Client: Which surface of the target does this minibinder cover? The target is YbaQ, a putative bacterial HTH-type transcriptional regulator.

Target sequence: MLPTHRKPTLPGKILLEEFLEPLGISQSAFAAHLGGSWTQPKLSAIIHGKRSITEQIALDFSDALGMSPEFWLGLQSDVHLWEASQNRTKISRIRLPLTGRRTAKNHKTISI

Starting binder: MPFPFGRPIERRLKNGKRYLISVNQESVEGNRARAELGVGGIVRNVTVEYDPERDVLTIIDDPEYAPLEFTPESSEDLQ

Consultant: A mostly helical patch, where the target's nonpolar Ile14, Phe19, Met67, Phe71 and Leu75 lie alongside its acidic Glu17, Glu18 and Asp78. The binder covers it with four strands and nearby loops. Every structure and outcome here reflects a prediction model's view of the interface, with no lab measurement behind it.

Client: True or false: with I42E, the binder is predicted to bind less well than the starting design.

Consultant: False; it is predicted to bind better. The binder's Ile42, on strand 4, only grazes target Leu23, and glutamate has no lasting contact, so the contacts don't explain the gain. This mutant becomes the baseline, the best design so far, on which further changes are made.

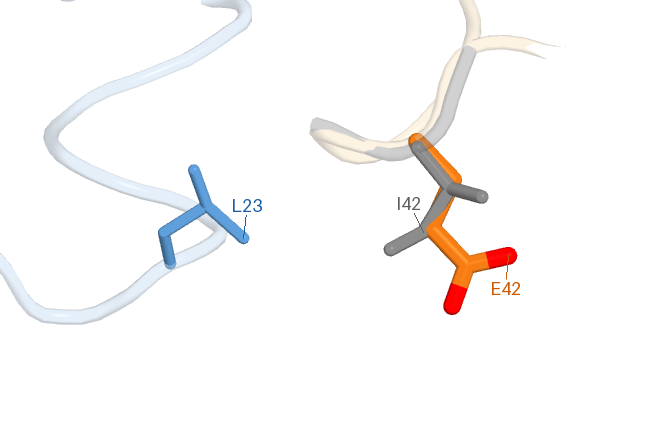
I42E near target Leu23, with the old side chain gray, the new one orange and target residues blue. Only one of the repeated predictions is pictured each time, with dashes for its possible hydrogen bonds; only those that persist from model to model count as bonds in the text.

Client: Consider R7F. Does it raise, lower or preserve predicted binding?

Consultant: Lowers it. Arg7, in a binder loop, forms a salt bridge with target Asp78. Phenylalanine has no charge to offer and finds no steady contact in exchange, which probably accounts for the drop.

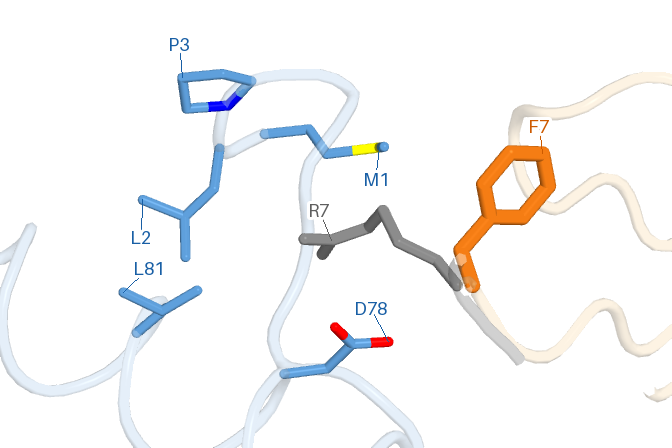
R7F with target Asp78, Leu81 and Met1 to Pro3.

Client: Would the I9S mutant bind more weakly than the baseline, or more strongly?

Consultant: More weakly, the prediction says. The binder's Ile9, on strand 1, just brushes target Phe71, and serine loses even that. So faint a contact explains little; isoleucine may also support the strand better.

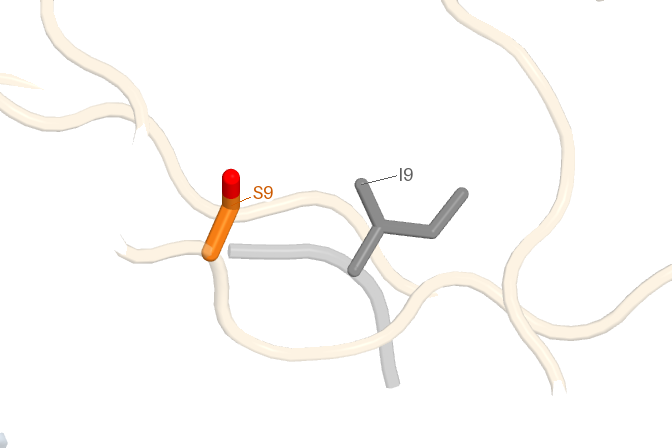
I9S, with the old binder laid onto the new pose.

Client: Tell me whether E10A affects binding.

Consultant: It seems to: predicted binding weakens greatly. The binder's Glu10, on strand 1, hydrogen-bonds to target Thr9 and rests against Ile14. Alanine does neither, the binder shifts, and contacts with target Leu75 and Phe19 are lost elsewhere. Glu10 apparently helps hold the binder in position.

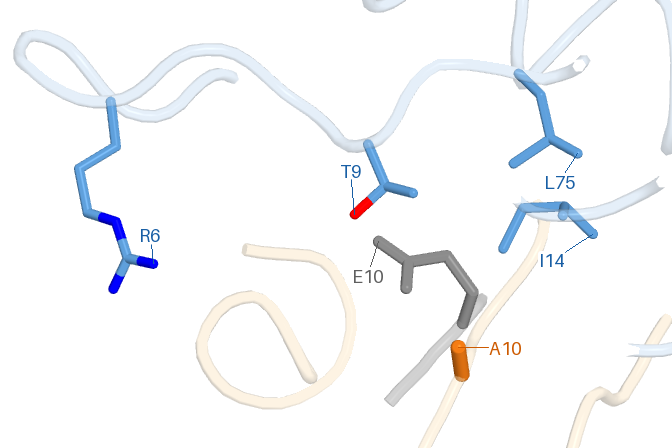
E10A with target Arg6, Thr9, Ile14 and Leu75.

Client: True or false: with R7D, the binder no longer binds as well as the baseline.

Consultant: True, it is expected to bind far less well. The loop's salt bridge to target Asp78 gives way to two neighbouring negative charges. Added repulsion would explain why aspartate costs more than neutral phenylalanine.

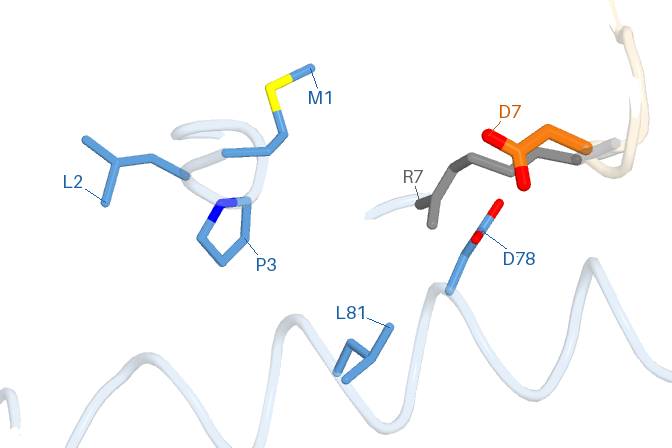
R7D with target Asp78, Leu81 and Met1 to Pro3.

Client: Consider R18L. Does modelled binding rise, fall or hold?

Consultant: It falls. The binder's Arg18, on strand 2, forms salt bridges with target Glu17 and Glu18 while lying against Ile14 and Glu18. Leucine keeps only the packing against Glu18, suggesting that this acidic spot calls for arginine's charge and reach.

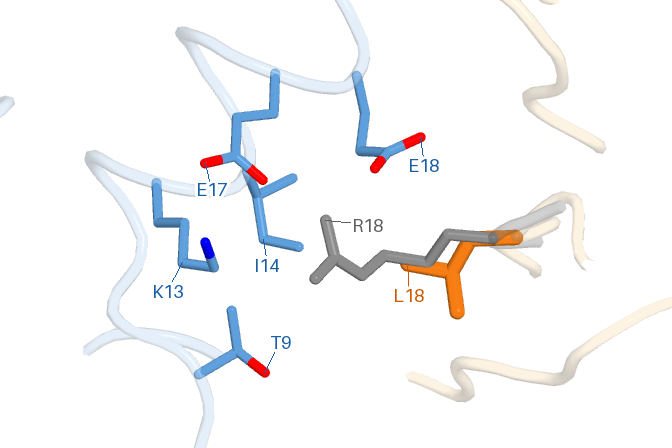
R18L with target Ile14, Glu17 and Glu18.

Client: Would the P8W mutant bind more weakly or more strongly?

Consultant: More weakly, going by the model. Pro8, in a binder loop, nestles against target Phe71, Gly74 and Leu75. Tryptophan keeps the first two, but the pose moves and binder Glu10 loses its contacts. The large ring probably cannot sit as close as proline does.

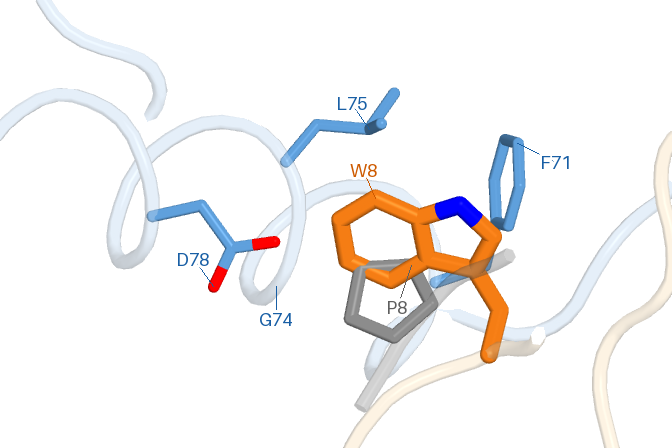
P8W with target Phe71, Gly74, Leu75 and Asp78.

Client: Tell me whether S22T makes a difference.

Consultant: It seems to: computed binding weakens. The binder's Ser22, on strand 2, hydrogen-bonds to target Ser68 and touches Phe71. Threonine meets Met67 and Phe71 without that bond, while binder Glu10 and Leu20 each lose some packing. Its branch next to the backbone may fit awkwardly, though the contacts don't settle the cause.

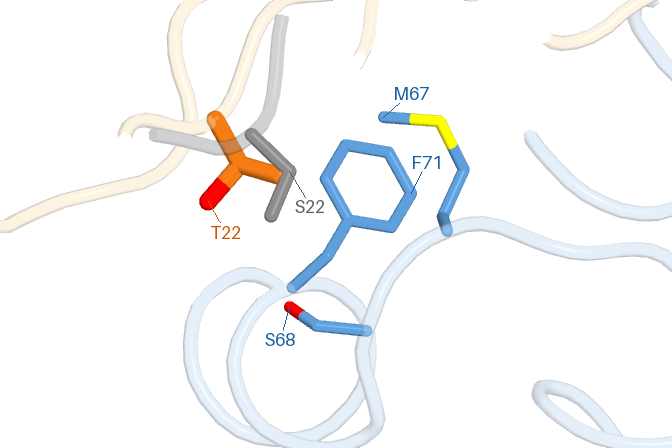
S22T with target Met67, Ser68 and Phe71.

Client: True or false: P8Y leaves predicted binding below the baseline's.

Consultant: True. Proline's contacts with target Phe71, Gly74 and Leu75 vanish, and tyrosine makes no stable ones of its own. The binder's Arg7 and Glu10 lose their partners too. As with tryptophan, bulk in this loop appears to unsettle its neighbours.

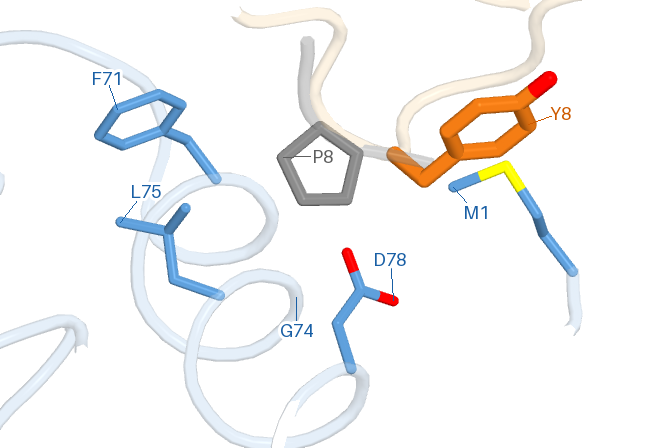
P8Y with target Phe71, Gly74, Leu75 and Asp78.

Client: Consider N31D. Does it raise, lower or preserve binding?

Consultant: Preserves it, in the prediction. Neither asparagine nor aspartate in this binder loop engages the target consistently. The change is not carried forward.

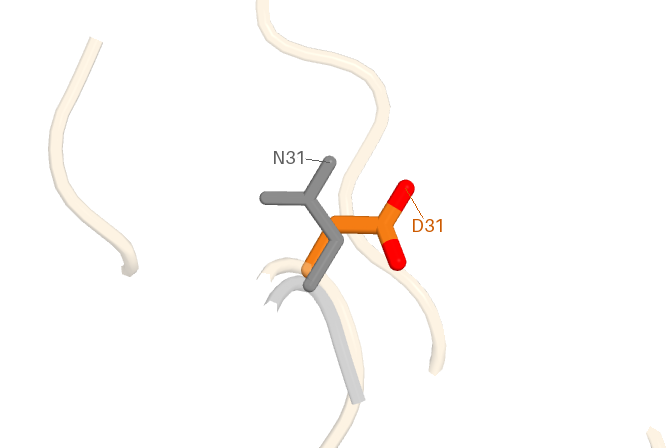
N31D, with no target residue close enough to draw.

Client: Would the L20T mutant be a weaker binder or a stronger one?

Consultant: Far weaker by prediction, with no reliable placement on the target. The binder's Leu20, on strand 2, sits among target Ile14, Phe19, Met67 and Phe71. Threonine is probably too short and polar for that hydrophobic cluster.

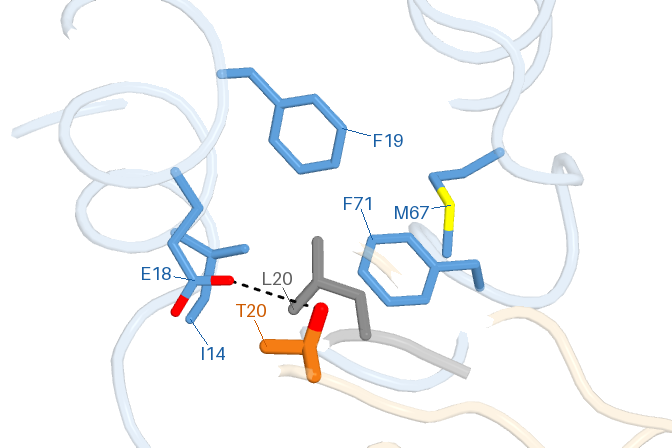
L20T with target Ile14, Phe19, Met67 and Phe71.

Client: Tell me whether L20I affects binding.

Consultant: It seems to: modelled binding drops sharply. Of leucine's target partners, isoleucine keeps only Phe71, and it picks up Glu18. The binder's Pro8, Arg18 and Val43 each lose a contact as well. Since the two side chains are equally large and both nonpolar, shape appears to matter.

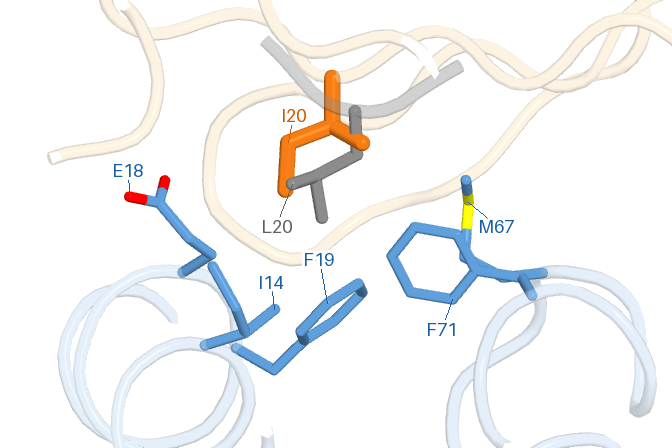
L20I with target Ile14, Glu18, Phe19, Met67 and Phe71.

Client: True or false: with V43L, binding no longer measures up to the baseline.

Consultant: True, and the predicted loss is large. The binder's Val43, on strand 4, fits against target Phe19, Gly66 and Met67. With leucine, no trustworthy bound arrangement emerges, perhaps because the longer side chain lacks room.

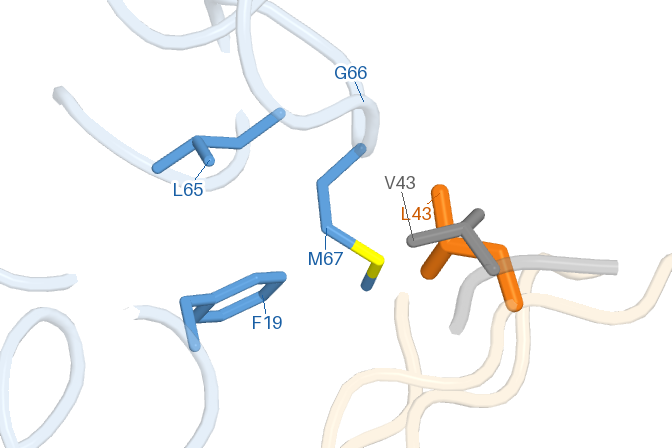
V43L with target Phe19, Leu65, Gly66 and Met67.

Client: Consider V43I. Is predicted binding raised, lowered or preserved?

Consultant: Lowered a great deal. Isoleucine touches the same three target residues as valine. Binder Leu20 loses target Met67, but that also happens in milder setbacks, so the contacts don't explain the size of this one. Both changes at this position suggest a space too tight for an extra carbon.

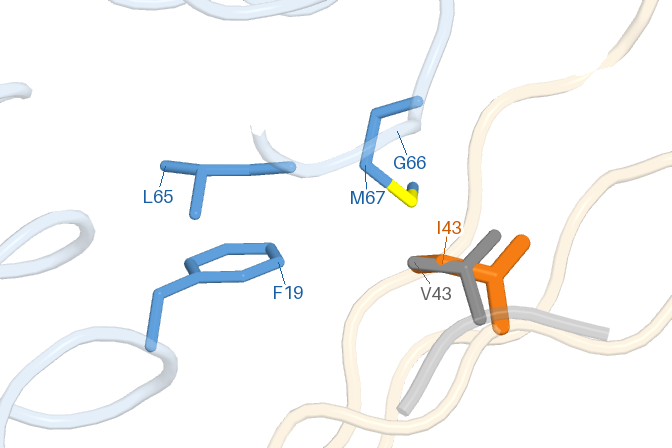
V43I with target Phe19, Leu65, Gly66 and Met67.

Client: Would the R18E mutant bind more weakly or more strongly?

Consultant: Much more weakly, as computed. Both of arginine's salt bridges disappear, and the binder's new glutamate lies against the target's own Glu18. Binder Glu10 also loses its hold on target Thr9 and Ile14. Charge repulsion plausibly makes this costlier than leucine.

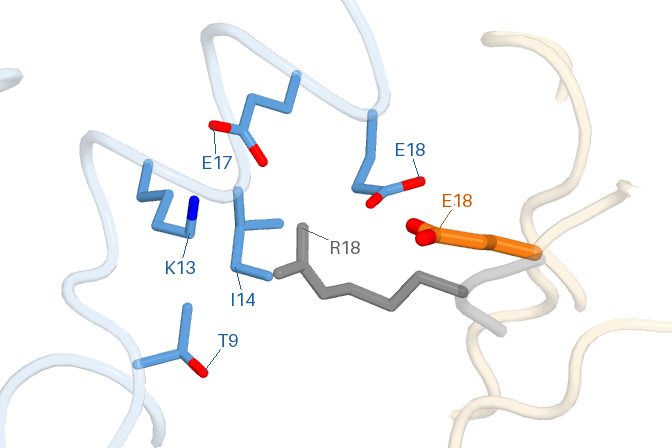
R18E with target Thr9, Ile14, Glu17 and Glu18.

Client: Tell me whether N15D has any effect.

Consultant: It seems to: predicted binding improves. This binder loop position has no persistent target contact before or after, so the contacts offer no reason. N15D joins I42E in the baseline.

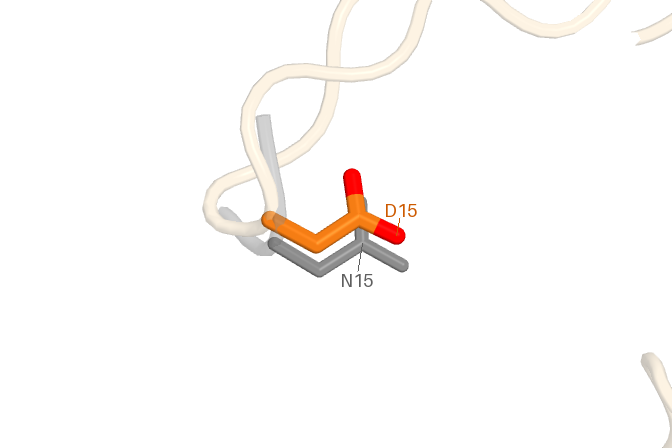
N15D, with no target residue near enough to show.

Client: True or false: with S22F, the binder falls behind this baseline.

Consultant: False; it is expected to bind better. Serine's hydrogen bond to target Ser68 goes, but phenylalanine lies against Glu70 as well as Phe71. Meanwhile, binder Glu36 gains a hydrogen bond and packing with target Ser68, and binder Glu10 gains packing with target Thr9. The broader contact probably repays the lost bond in a way threonine cannot. S22F enters the baseline.

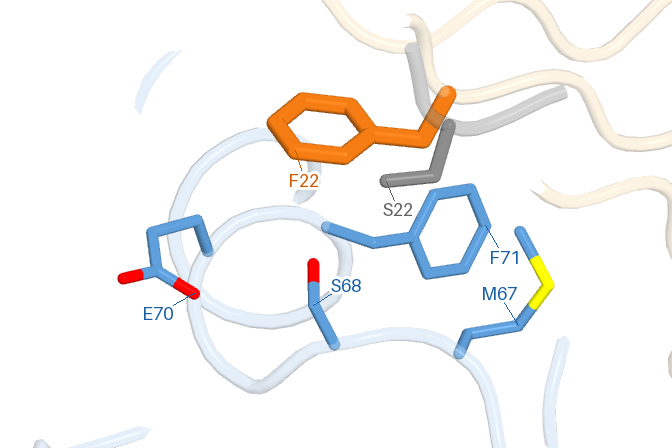
S22F with target Met67, Ser68, Glu70 and Phe71.

Client: Consider L20W. Does it raise, lower or preserve binding?

Consultant: Lowers it severely, in the model. In this baseline, binder Leu20 contacts target Ile14, Phe19 and Phe71, whereas tryptophan yields no dependable pose. It probably overfills a site that suits leucine's size and shape.

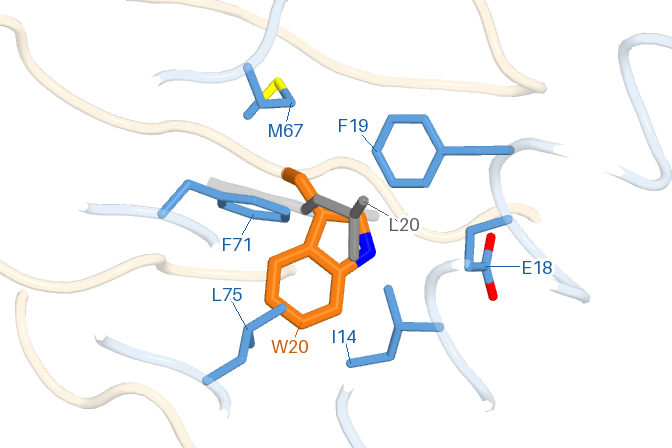
L20W with target Ile14, Phe19, Met67, Phe71 and Leu75.

Client: Would the L78Q mutant bind more weakly or more strongly?

Consultant: Probably neither; the predictions are roughly equal. Leu78, in a loop near the binder's C-terminus, leans on target Arg6. Glutamine keeps that contact and adds target His5 without evident benefit, so the baseline keeps leucine.

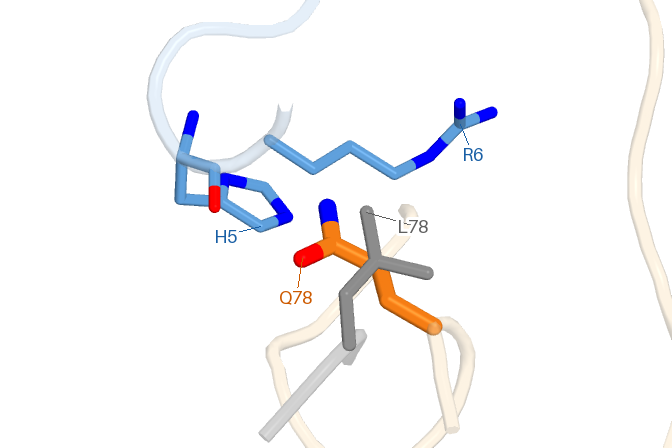
L78Q with target His5 and Arg6.

Client: Which design comes out best overall?

Consultant: The one carrying I42E, N15D and S22F. It is predicted to bind far better than the start, with a confidently modelled interface.

Its sequence: MPFPFGRPIERRLKDGKRYLIFVNQESVEGNRARAELGVGGEVRNVTVEYDPERDVLTIIDDPEYAPLEFTPESSEDLQ

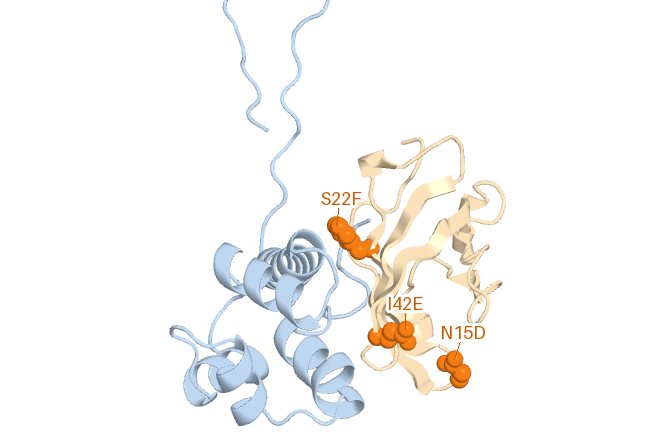
The final complex, with the target pale blue, the binder pale orange and the side chains changed by I42E, N15D and S22F as orange spheres.

Client: So what does this target want from a binder?

Consultant: The predictions favor a closely fitted nonpolar centre. That means binder Leu20 against target Ile14, Phe19 and Phe71; binder Val43 against target Phe19, Gly66 and Met67; and the binder's compact Pro8 against target Phe71, Gly74 and Leu75. Binder position 22 has room for an aromatic ring beside target Glu70 and Phe71.

Around that centre, they favor matched polar groups: binder Arg7 facing target Asp78, binder Arg18 facing target Glu17 and Glu18, and binder Glu10 bonding to target Thr9 and, in the final design, Arg6. The binder's Arg12, Glu36, Gly41 and Glu73 also make polar contacts, though no mutant tests them. Acidic residues at binder positions 15 and 42 are favored for reasons the contacts leave open.

On the binder, the predictions argue against removing or, especially, reversing the charge at 7 or 18, putting large aromatics at 8, trimming Ile9 or Glu10, and placing threonine at 22. At Leu20 and Val43, even a closely related side chain brings a large predicted loss.